# An antibody Fv against a Massilia DUF4214 protein

The target, a DUF4214 domain-containing protein from Massilia: MERIAFADQAVALDIDGVAAQAYRIYRAAFDRTPDLAGLGYWIDRLDHDASLRDIAAGFAGSKEFADLYGSAPGNADIVLRLYHNILHREPDAGGYAYWVGILDNKQATLPYVLAFFSDSPENQDGVAALIGNGIVYTPYGG

The starting Fv: VH: EVQLVESGGGLIQPGGSLRLSCVVSGFTLSNYFMSWIRQAPGKGLEWVSVIFDGGSTSYADSVKGRFTISRDSSQNTLYLQMNSLRAEDTAVYYCARDVRYLDAWGQGTLVTVSS VL: DIQMTQSPSPLSASVGDRVTITCQASQDIGKYLNWYQQKPGKAPKLLIHDASKLQAGVPSRFSGSGSGTDFTFTISSLQPEDIATYYCQQGYTLLLTFGGGTKVEIK

Predicted starting complex, target first:
């Protein structure tokens, strides 16, 4: 699976690759279809030397994320919104308590949990139809 | 490029103490879980300890109470303080970057606990 | 604790053979199963994460599959450089556990 380059856009065909990871976490973080330029930037980061965790920190620290999740949300509220915005369902009582506990006990931070939800098999299955024909993006830097 | 370099291993008598260091580069230490993994001569891999990106820590039962994991984010260095060492702690000790799978490893440092 | 059982151990095969290693978890771990290669005298190297996702630069002759409790690691055509010990490791909990390892030798 590979990338197809055009004059002003590219298409990534591998739904198991880094472009798909960028698409999923962008959509997960902002609860919207990624814009082509923004997606291109994060694909470039993952292509070079950033990990999904680095990307997640970038999204979690952004103004758009703060506007969506609040400037100082509690951990319970964060987890509920992650289930709603990423998995599009209510959490079960066990899952809810688990992730709230993970955050409260400082076992993980929000960027880690965001990356986990975005890269989960459940979210991958939920996004598969959206990206099955390829992921269009504007290449960063050219 | 991601690099992890362990140091501080050596020969120590039972009951002694050592502090292992793992200097990292190419990533921000506090954004990741960091784990220590050990391998006794001729044996398999054994998880020892983790420090989570949120700062809390966990330990394998075999080392709990004797070993302490810590980090200095300003120096990009992970530590393992090993006290009350026993012969069964003899192993190569690896540090690894941990995202519930270990995607980057150091080359290891040998700790030998022997009279 | 989640126990991980690997088989076979050890394994001898010829160059060009299809090699299959299995890993069984003591409980349902979804797809959170990872595979490592350790060559003699070297640190382990991650090959596959989350059952089937190849790390960048890993040759396509390596593959993984499975979910739940039963997982399979396959080398489609064994090469001399694949002599190593292979470990599975569960990532379902934040506290990792490894299988006992499978040493692959050329006969």
């Amino acid at each position: 699976m590979e990338r197809i380059a055009f004059a002003d856009q590219a298409v990534a065909l591998d739904i198991d690759g880094v472009a798909a990871q960028a698409y999923r976490i962008y959509r997960a973080a902002f609860d919207r279809t990624p814009d082509l330029a923004g997606l291109g930037y994060w694909i470039d980061r993952l292509d070079h030397d950033a990990s999904l965790r680095d990307i997640a920190a970038g999204f979690a620290g952004s103004k758009e994320f703060a506007d969506l999740y609040g400037s100082a949300p509690g951990n319970a509220d964060i987890v509920l919104r992650l289930y709603h915005n990423i998995l599009h369902r209510e959490p079960d009582a066990g899952g809810y308590a688990y992730w709230v506990g993970i955050l409260d006990n400082k076992q993980a931070t929000l960027p880690y949990v965001l990356a986990f939800f975005s890269d989960s098999p459940e979210n991958q299955d939920g996004v598969a139809a959206l990206i099955g024909n390829g992921i269009v993006y504007t290449p960063y830097g050219g | 490029e991601v690099q992890l370099v362990e140091s501080g291993g050596g020969l120590i008598q039972p009951g002694g103490s050592l502090r292992l260091s793992c200097v990292v580069s190419g990533f921000t230490l506090s954004n990741y879980f960091m784990s220590w993994i050990r391998q006794a001569p001729g044996k398999g891999l054994e998880w020892v300890s983790v420090i989570f990106d949120g700062g809390s820590t966990s330990y394998a039962d075999s080392v709990k109470g004797r070993f302490t994991i810590s980090r200095d984010s300003s120096q990009n260095t992970l530590y393992l303080q090993m006290n009350s060492l026993r012969a069964e702690d003899t192993a190569v000790y690896y540090c690894a970057r941990d995202v519930r799978y270990l995607d980057a490893w150091g080359q290891g440092t040998l700790v030998t606990v022997s009279s | 604790d989640i126990q991980m059982t690997q088989s076979p151990s050890p394994l001898s095969a010829s160059v060009g053979d299809r090699v299959t290693i299995t890993c069984q978890a003591s409980q349902d771990i979804g797809k959170y199963l990872n595979w490592y290669q350790q060559k003699p005298g070297k640190a382990p190297k991650l090959l596959i994460h989350d059952a089937s996702k190849l790390q960048a630069g890993v040759p396509s002759r390596f593959s993984g599959s499975g979910s739940g409790t039963d997982f399979t690691f396959t080398i489609s055509s064994l090469q001399p450089e694949d002599i190593a010990t292979y470990y599975c490791q569960q990532g379902y909990t934040l506290l990792l556990t490894f299988g006992g390892g499978t040493k692959v030798e050329i006969k």

The site is largely helical, with Arg53 on one side, a loop from Lys106 to Thr109, and a nonpolar stretch including Ile102, Tyr112 and Phe116. Asp16, Asp119 and Pro121 lie toward the light chain.

Antibody residues are marked VH or VL and numbered sequentially along each chain; unmarked residues are the target's. All structures and changes in rank here are computed estimates, not measurements.

## CDR-H1, CDR-H2 and the Lys106 loop

Step 1 makes VH G54R/G55P in CDR-H2, where both glycines graze Lys106 and VH Gly54 also brushes Thr109. It ranks worse than the start, with no reliable pose. The turn may need glycine's small size or backbone freedom.

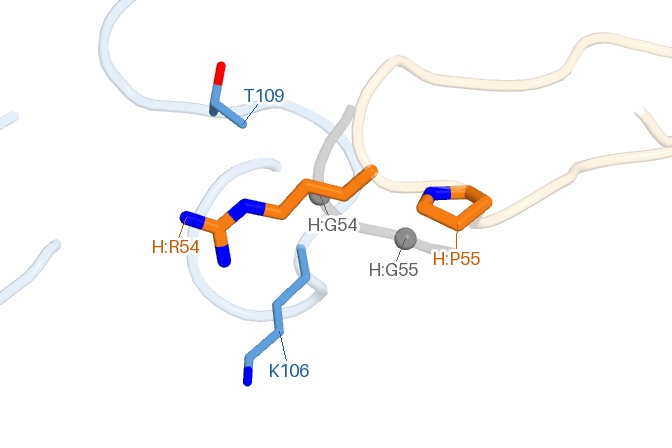
VH G54R/G55P near Lys106 and Thr109, with old side chains gray, new ones orange and target residues blue. These views use one predicted model apiece and draw its polar contacts as dashes; a bond that most other predictions lack is treated as absent in the text.

Step 2 combines VH F33S/D53Y with VL K53H. VH Phe33 rests on Gln107, Ala108 and Tyr112, VH Asp53 hydrogen-bonds to Thr109, and VL Lys53 pairs with Asp16 and bonds to Gln124. The variant ranks far worse and cannot be placed confidently. Nonpolar packing, hydrogen bonds and a salt bridge are all at risk together.

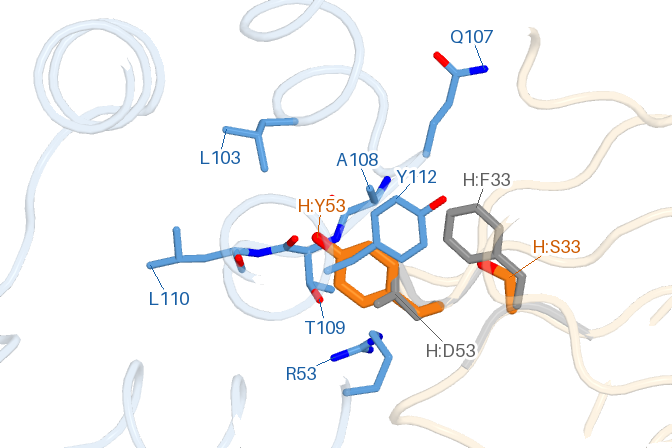
VH F33S/D53Y, laid onto the earlier pose, beside Gln107, Ala108, Thr109 and Tyr112.

Step 3 is VH Y32H/F33L in CDR-H1, changing that phenylalanine and a tyrosine that bonds to Ser51 and leans on Arg53. It ranks better and becomes the running best. VH His32 only brushes Ser51, and VH Leu33 keeps Tyr112. Elsewhere, the VH Asp98 backbone bonds to Tyr112, while VL Thr93 and VL Leu94 reach Tyr98 and Trp99, respectively. Smaller side chains may let the Fv settle differently.

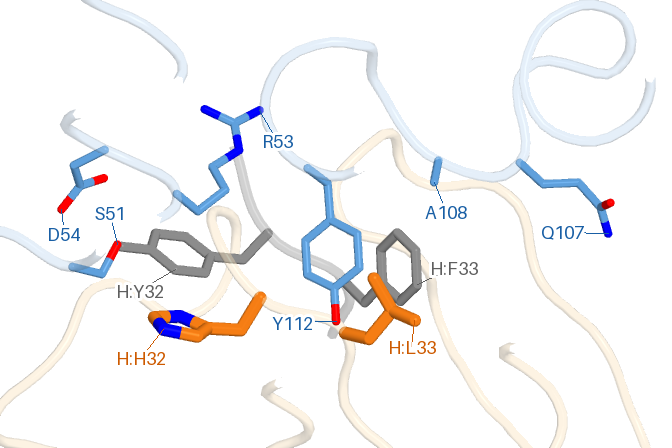
VH Y32H/F33L with Ser51, Arg53, Gln107, Ala108 and Tyr112.

## CDR-L3 at Tyr98 and CDR-H2 at Gln107

Step 4 introduces VL D50E/L94P. The aspartate touches Pro121 and bonds to Gln124; the leucine lies against Trp99, Ile102 and Phe116, its backbone bonded to Tyr98. The pair ranks far worse, without a dependable pose. Proline lacks an amide hydrogen and leucine's reach, a plausible cost, though the glutamate may contribute.

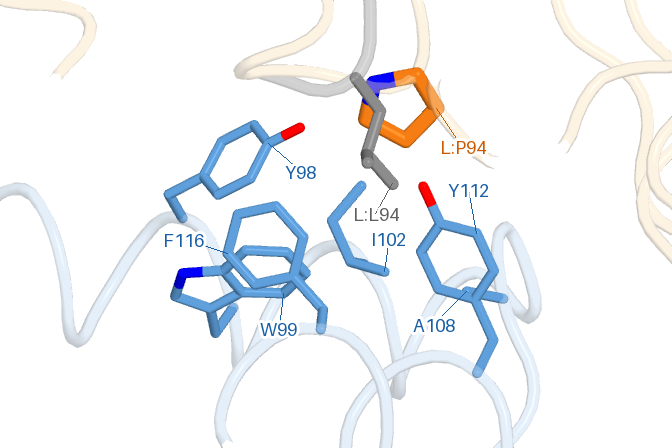
VL L94P facing Tyr98, Trp99, Ile102 and Phe116.

Step 5 pairs VH F52Y, at a ring lying on Gln107, with VL T93I, at the threonine against Tyr98. This ranks better, and both mutations carry forward. VH Tyr52 adds contact with Ala108, and VL Ile93 offers Tyr98 a more hydrophobic surface. Either could explain the gain.

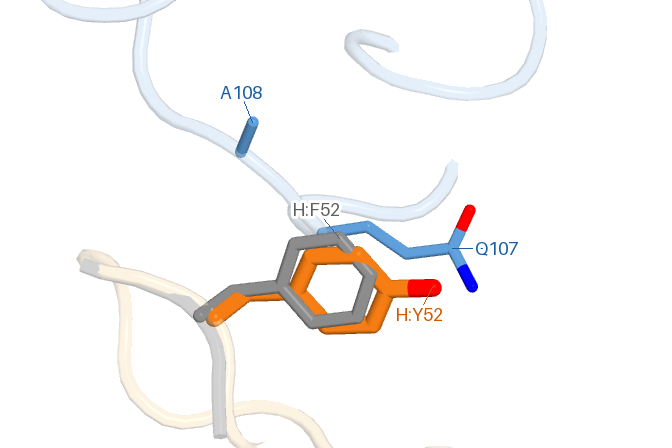
VH F52Y beside Gln107 and Ala108.

Step 6 revisits these positions with VH Y52L and VL I93N, replacing the tyrosine on Gln107 and Ala108 and the isoleucine on Tyr98. The result ranks far worse, and its placement is uncertain. The loop may prefer a flat ring, or Tyr98 a less polar neighbor.

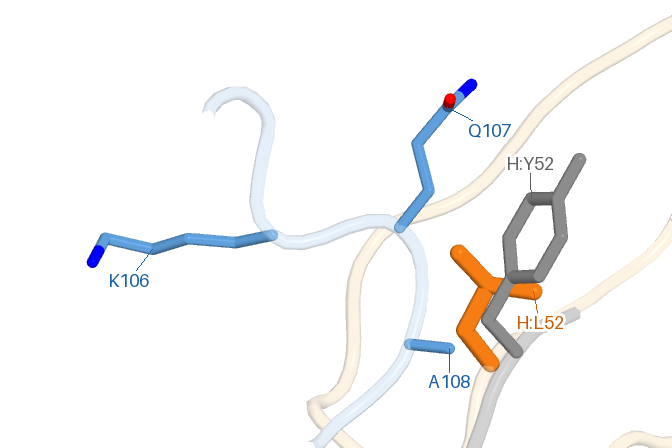
VH Y52L next to Lys106, Gln107 and Ala108.

## Around Arg53, Tyr112 and Phe116

Step 7 joins VH N31S/V99D to VL K53R. VH Asn31 bonds to Asp54, VH Val99 skims Tyr112, and VL Lys53 pairs with Asp16. The rank is about the same, so the running best stands. The serine keeps the Asp54 bond, VH Asp99 forms a salt bridge with Arg53, and the arginine adds Gln124 and Asp125. However, VH Asp53 loses its own bridge to Arg53, and VH Arg100 its packing on Asp119, so gains and losses may cancel.

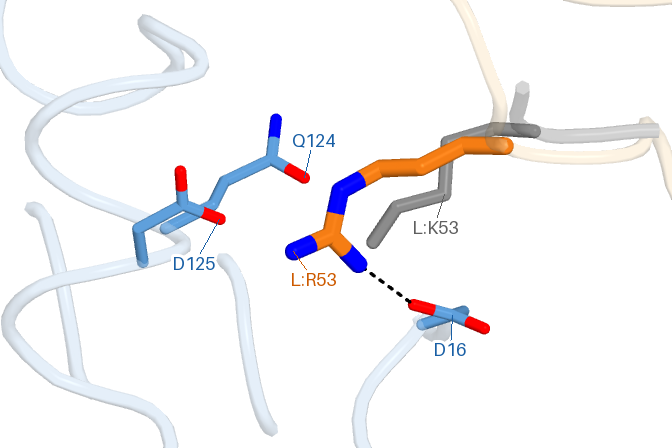
VL K53R with Asp16, Gln124 and Asp125.

In step 8, VH N31S/L33H alters the asparagine bonded to Asp54 and the leucine on Tyr112. It ranks far worse. The serine loses the Asp54 bond, while the histidine touches Ala108 and Tyr112 and bonds to the Gln107 backbone. VH Asp53 again gives up Arg53. Since N31S was tolerated in step 7, suspicion falls on putting polar histidine against Tyr112.

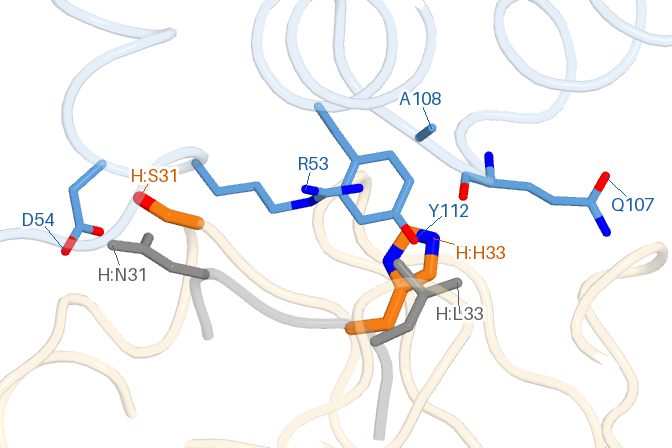
VH N31S/L33H among Arg53, Asp54, Gln107, Ala108 and Tyr112.

Step 9 tries VH G54A with VL Y32R. The glycine lightly touches Gln107 and Thr109; the tyrosine covers Phe116, Ser120 and Pro121. This ranks worse. The alanine meets Lys106 and Ala108, and the arginine keeps the tyrosine's partners, adding a bond to the Phe116 backbone. Yet VH Tyr52 leaves Ala108, and VH Arg100 loses its bond to the Asp119 backbone. The turn may again miss glycine, or arginine may substitute poorly for a ring.

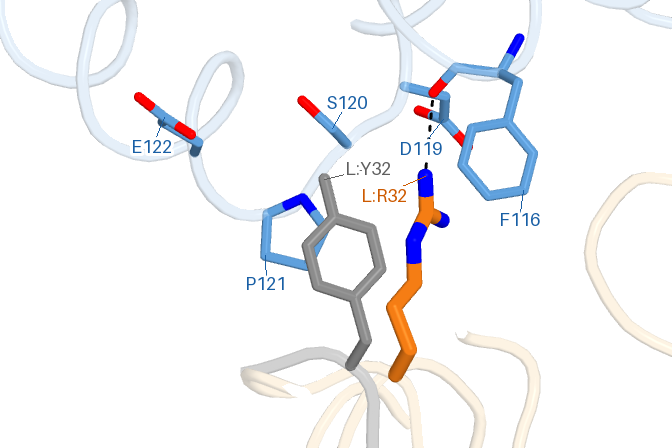
VL Y32R over Phe116, Ser120 and Pro121.

## The charged rim and the CDR-H3 contacts

Step 10 makes VH D98Y/R100M and VL I93V. VH Asp98 bonds through its backbone to Tyr112, VH Arg100 lies on Phe116 and grips Asp119 by salt bridge and hydrogen bond, and VL Ile93 touches Tyr98. The combination ranks far worse. The Tyr112 bond and Tyr98 contact survive, but methionine only packs on Phe116 and Asp119. Losing the charge pair is the likeliest cause.

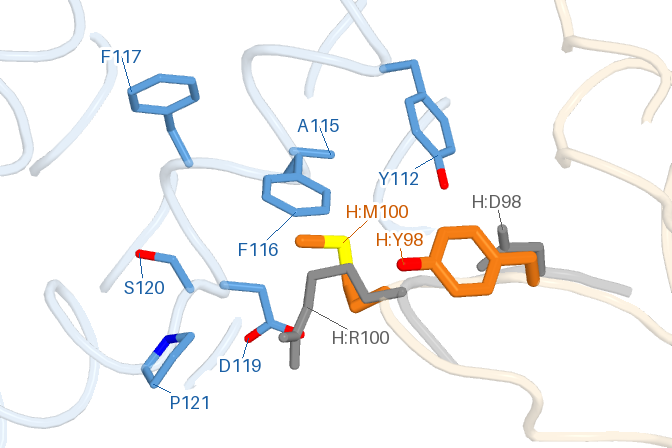
VH D98Y/R100M near Tyr112, Phe116 and Asp119.

Step 11 couples VH S56F, at a serine bonded to the Lys106 backbone, with VL K31E, at a lysine that touches Pro121 and pairs with Asp125. It too ranks far worse, yielding no trustworthy pose. Phenylalanine has no hydroxyl to offer, and glutamate would probably repel Asp125.

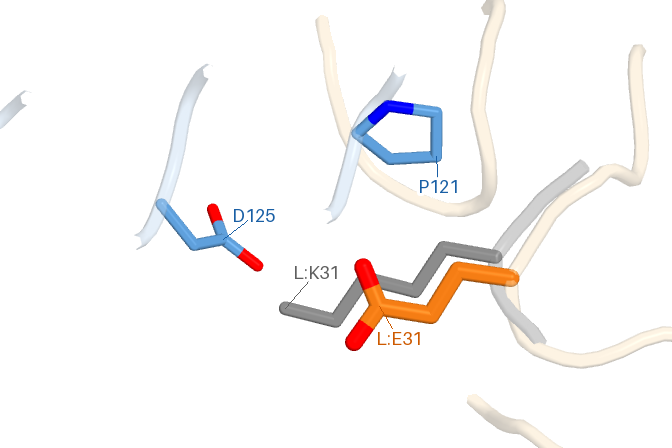
VL K31E beside Pro121 and Asp125.

Step 12 exchanges the arginine on Phe116 and Asp119 and the aspartate on Pro121, through VH R100K and VL D50T. These conservative-looking mutations rank far worse, leaving the pose unresolved. Charge alone may not replace arginine's flat, hydrogen-bonding guanidinium, although the threonine could also be responsible.

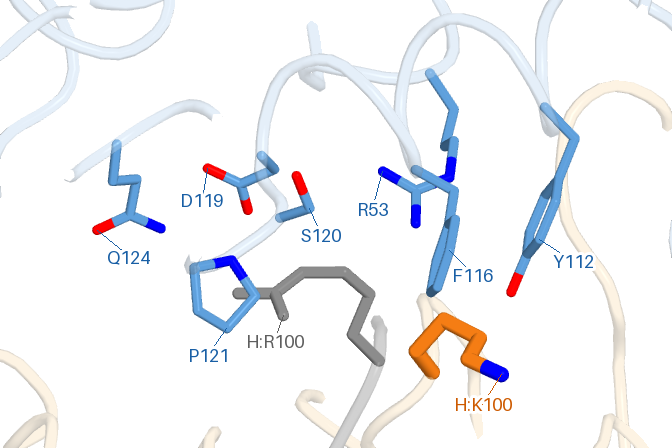
VH R100K with Phe116, Asp119 and Pro121.

Step 13 brings in VH S58D/V99D and VL G30D. The serine grazes Gln107, the valine grazes Tyr112, and the glycine has no stable partner. The design ranks better and takes over as the running best. VH Asp58 bonds to Gln107, and VH Asp99 takes the Arg53 salt bridge from VH Asp53, while VL Asp30 still makes no lasting contact. CDR-H1 also gains contacts with Ser51, Arg53 and Asp54. Because V99D appeared in the neutral step 7, the difference probably depends on its companions.

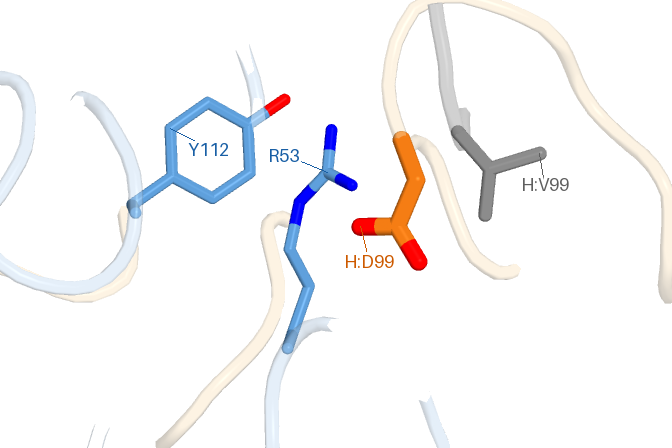
VH V99D with Arg53 and Tyr112.

Step 14 applies VL D50E/G91D to the aspartate on Pro121 and a glycine just touching Phe116. It ranks far worse. The glutamate adds a bond to Gln124 and VL Asp91 scarcely meets Phe116, while VH Arg100 slips off Phe116, VL Lys31 leaves Pro121, and VH Asp99 loses its backbone bond to Arg53. Extra acidic bulk near Asp119 may unsettle the interface.

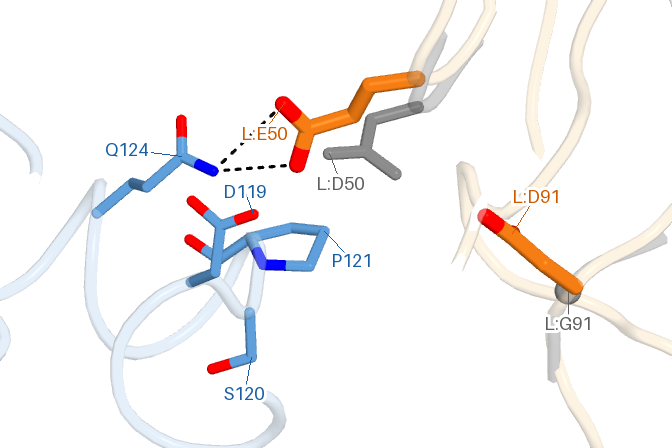
VL D50E/G91D near Asp119, Pro121 and Gln124.

## The whole interface

The overall best comes from step 13 and carries VH Y32H/F33L/F52Y/S58D/V99D and VL G30D/T93I. It ranks far better than the start, with a moderately confident predicted interface.

Its sequence: VH: EVQLVESGGGLIQPGGSLRLSCVVSGFTLSNHLMSWIRQAPGKGLEWVSVIYDGGSTDYADSVKGRFTISRDSSQNTLYLQMNSLRAEDTAVYYCARDDRYLDAWGQGTLVTVSS VL: DIQMTQSPSPLSASVGDRVTITCQASQDIDKYLNWYQQKPGKAPKLLIHDASKLQAGVPSRFSGSGSGTDFTFTISSLQPEDIATYYCQQGYILLLTFGGGTKVEIK

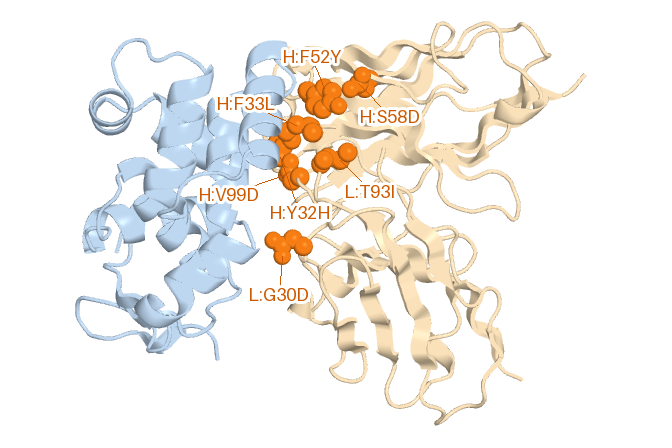
The final complex, target pale blue and Fv pale orange, with side chains that differ from the start as orange spheres.

The predictions favor nonpolar contacts in the center: leucine at VH 33 on Tyr112, isoleucine at VL 93 on Tyr98, leucine at VL 94 on Ile102 and Phe116, and tyrosine at VL 32 on Phe116 and Pro121. The Lys106 loop appears to suit an aromatic ring at VH 52 and small hydrogen-bonding side chains at VH 53, 56 and 58.

Around the edge, they favor complementary charges: VH Arg100 for Asp119, VL Lys31 for Asp125, a basic residue at VL 53 for Asp16, and an aspartate for Arg53.

Since mutations always came in groups, the warnings are tentative. The models argue against polar residues at VH 33, proline at VL 94, an acid facing Asp125, and replacing VH Gly54, VH Arg100 or VL Asp50, even with a close chemical relative.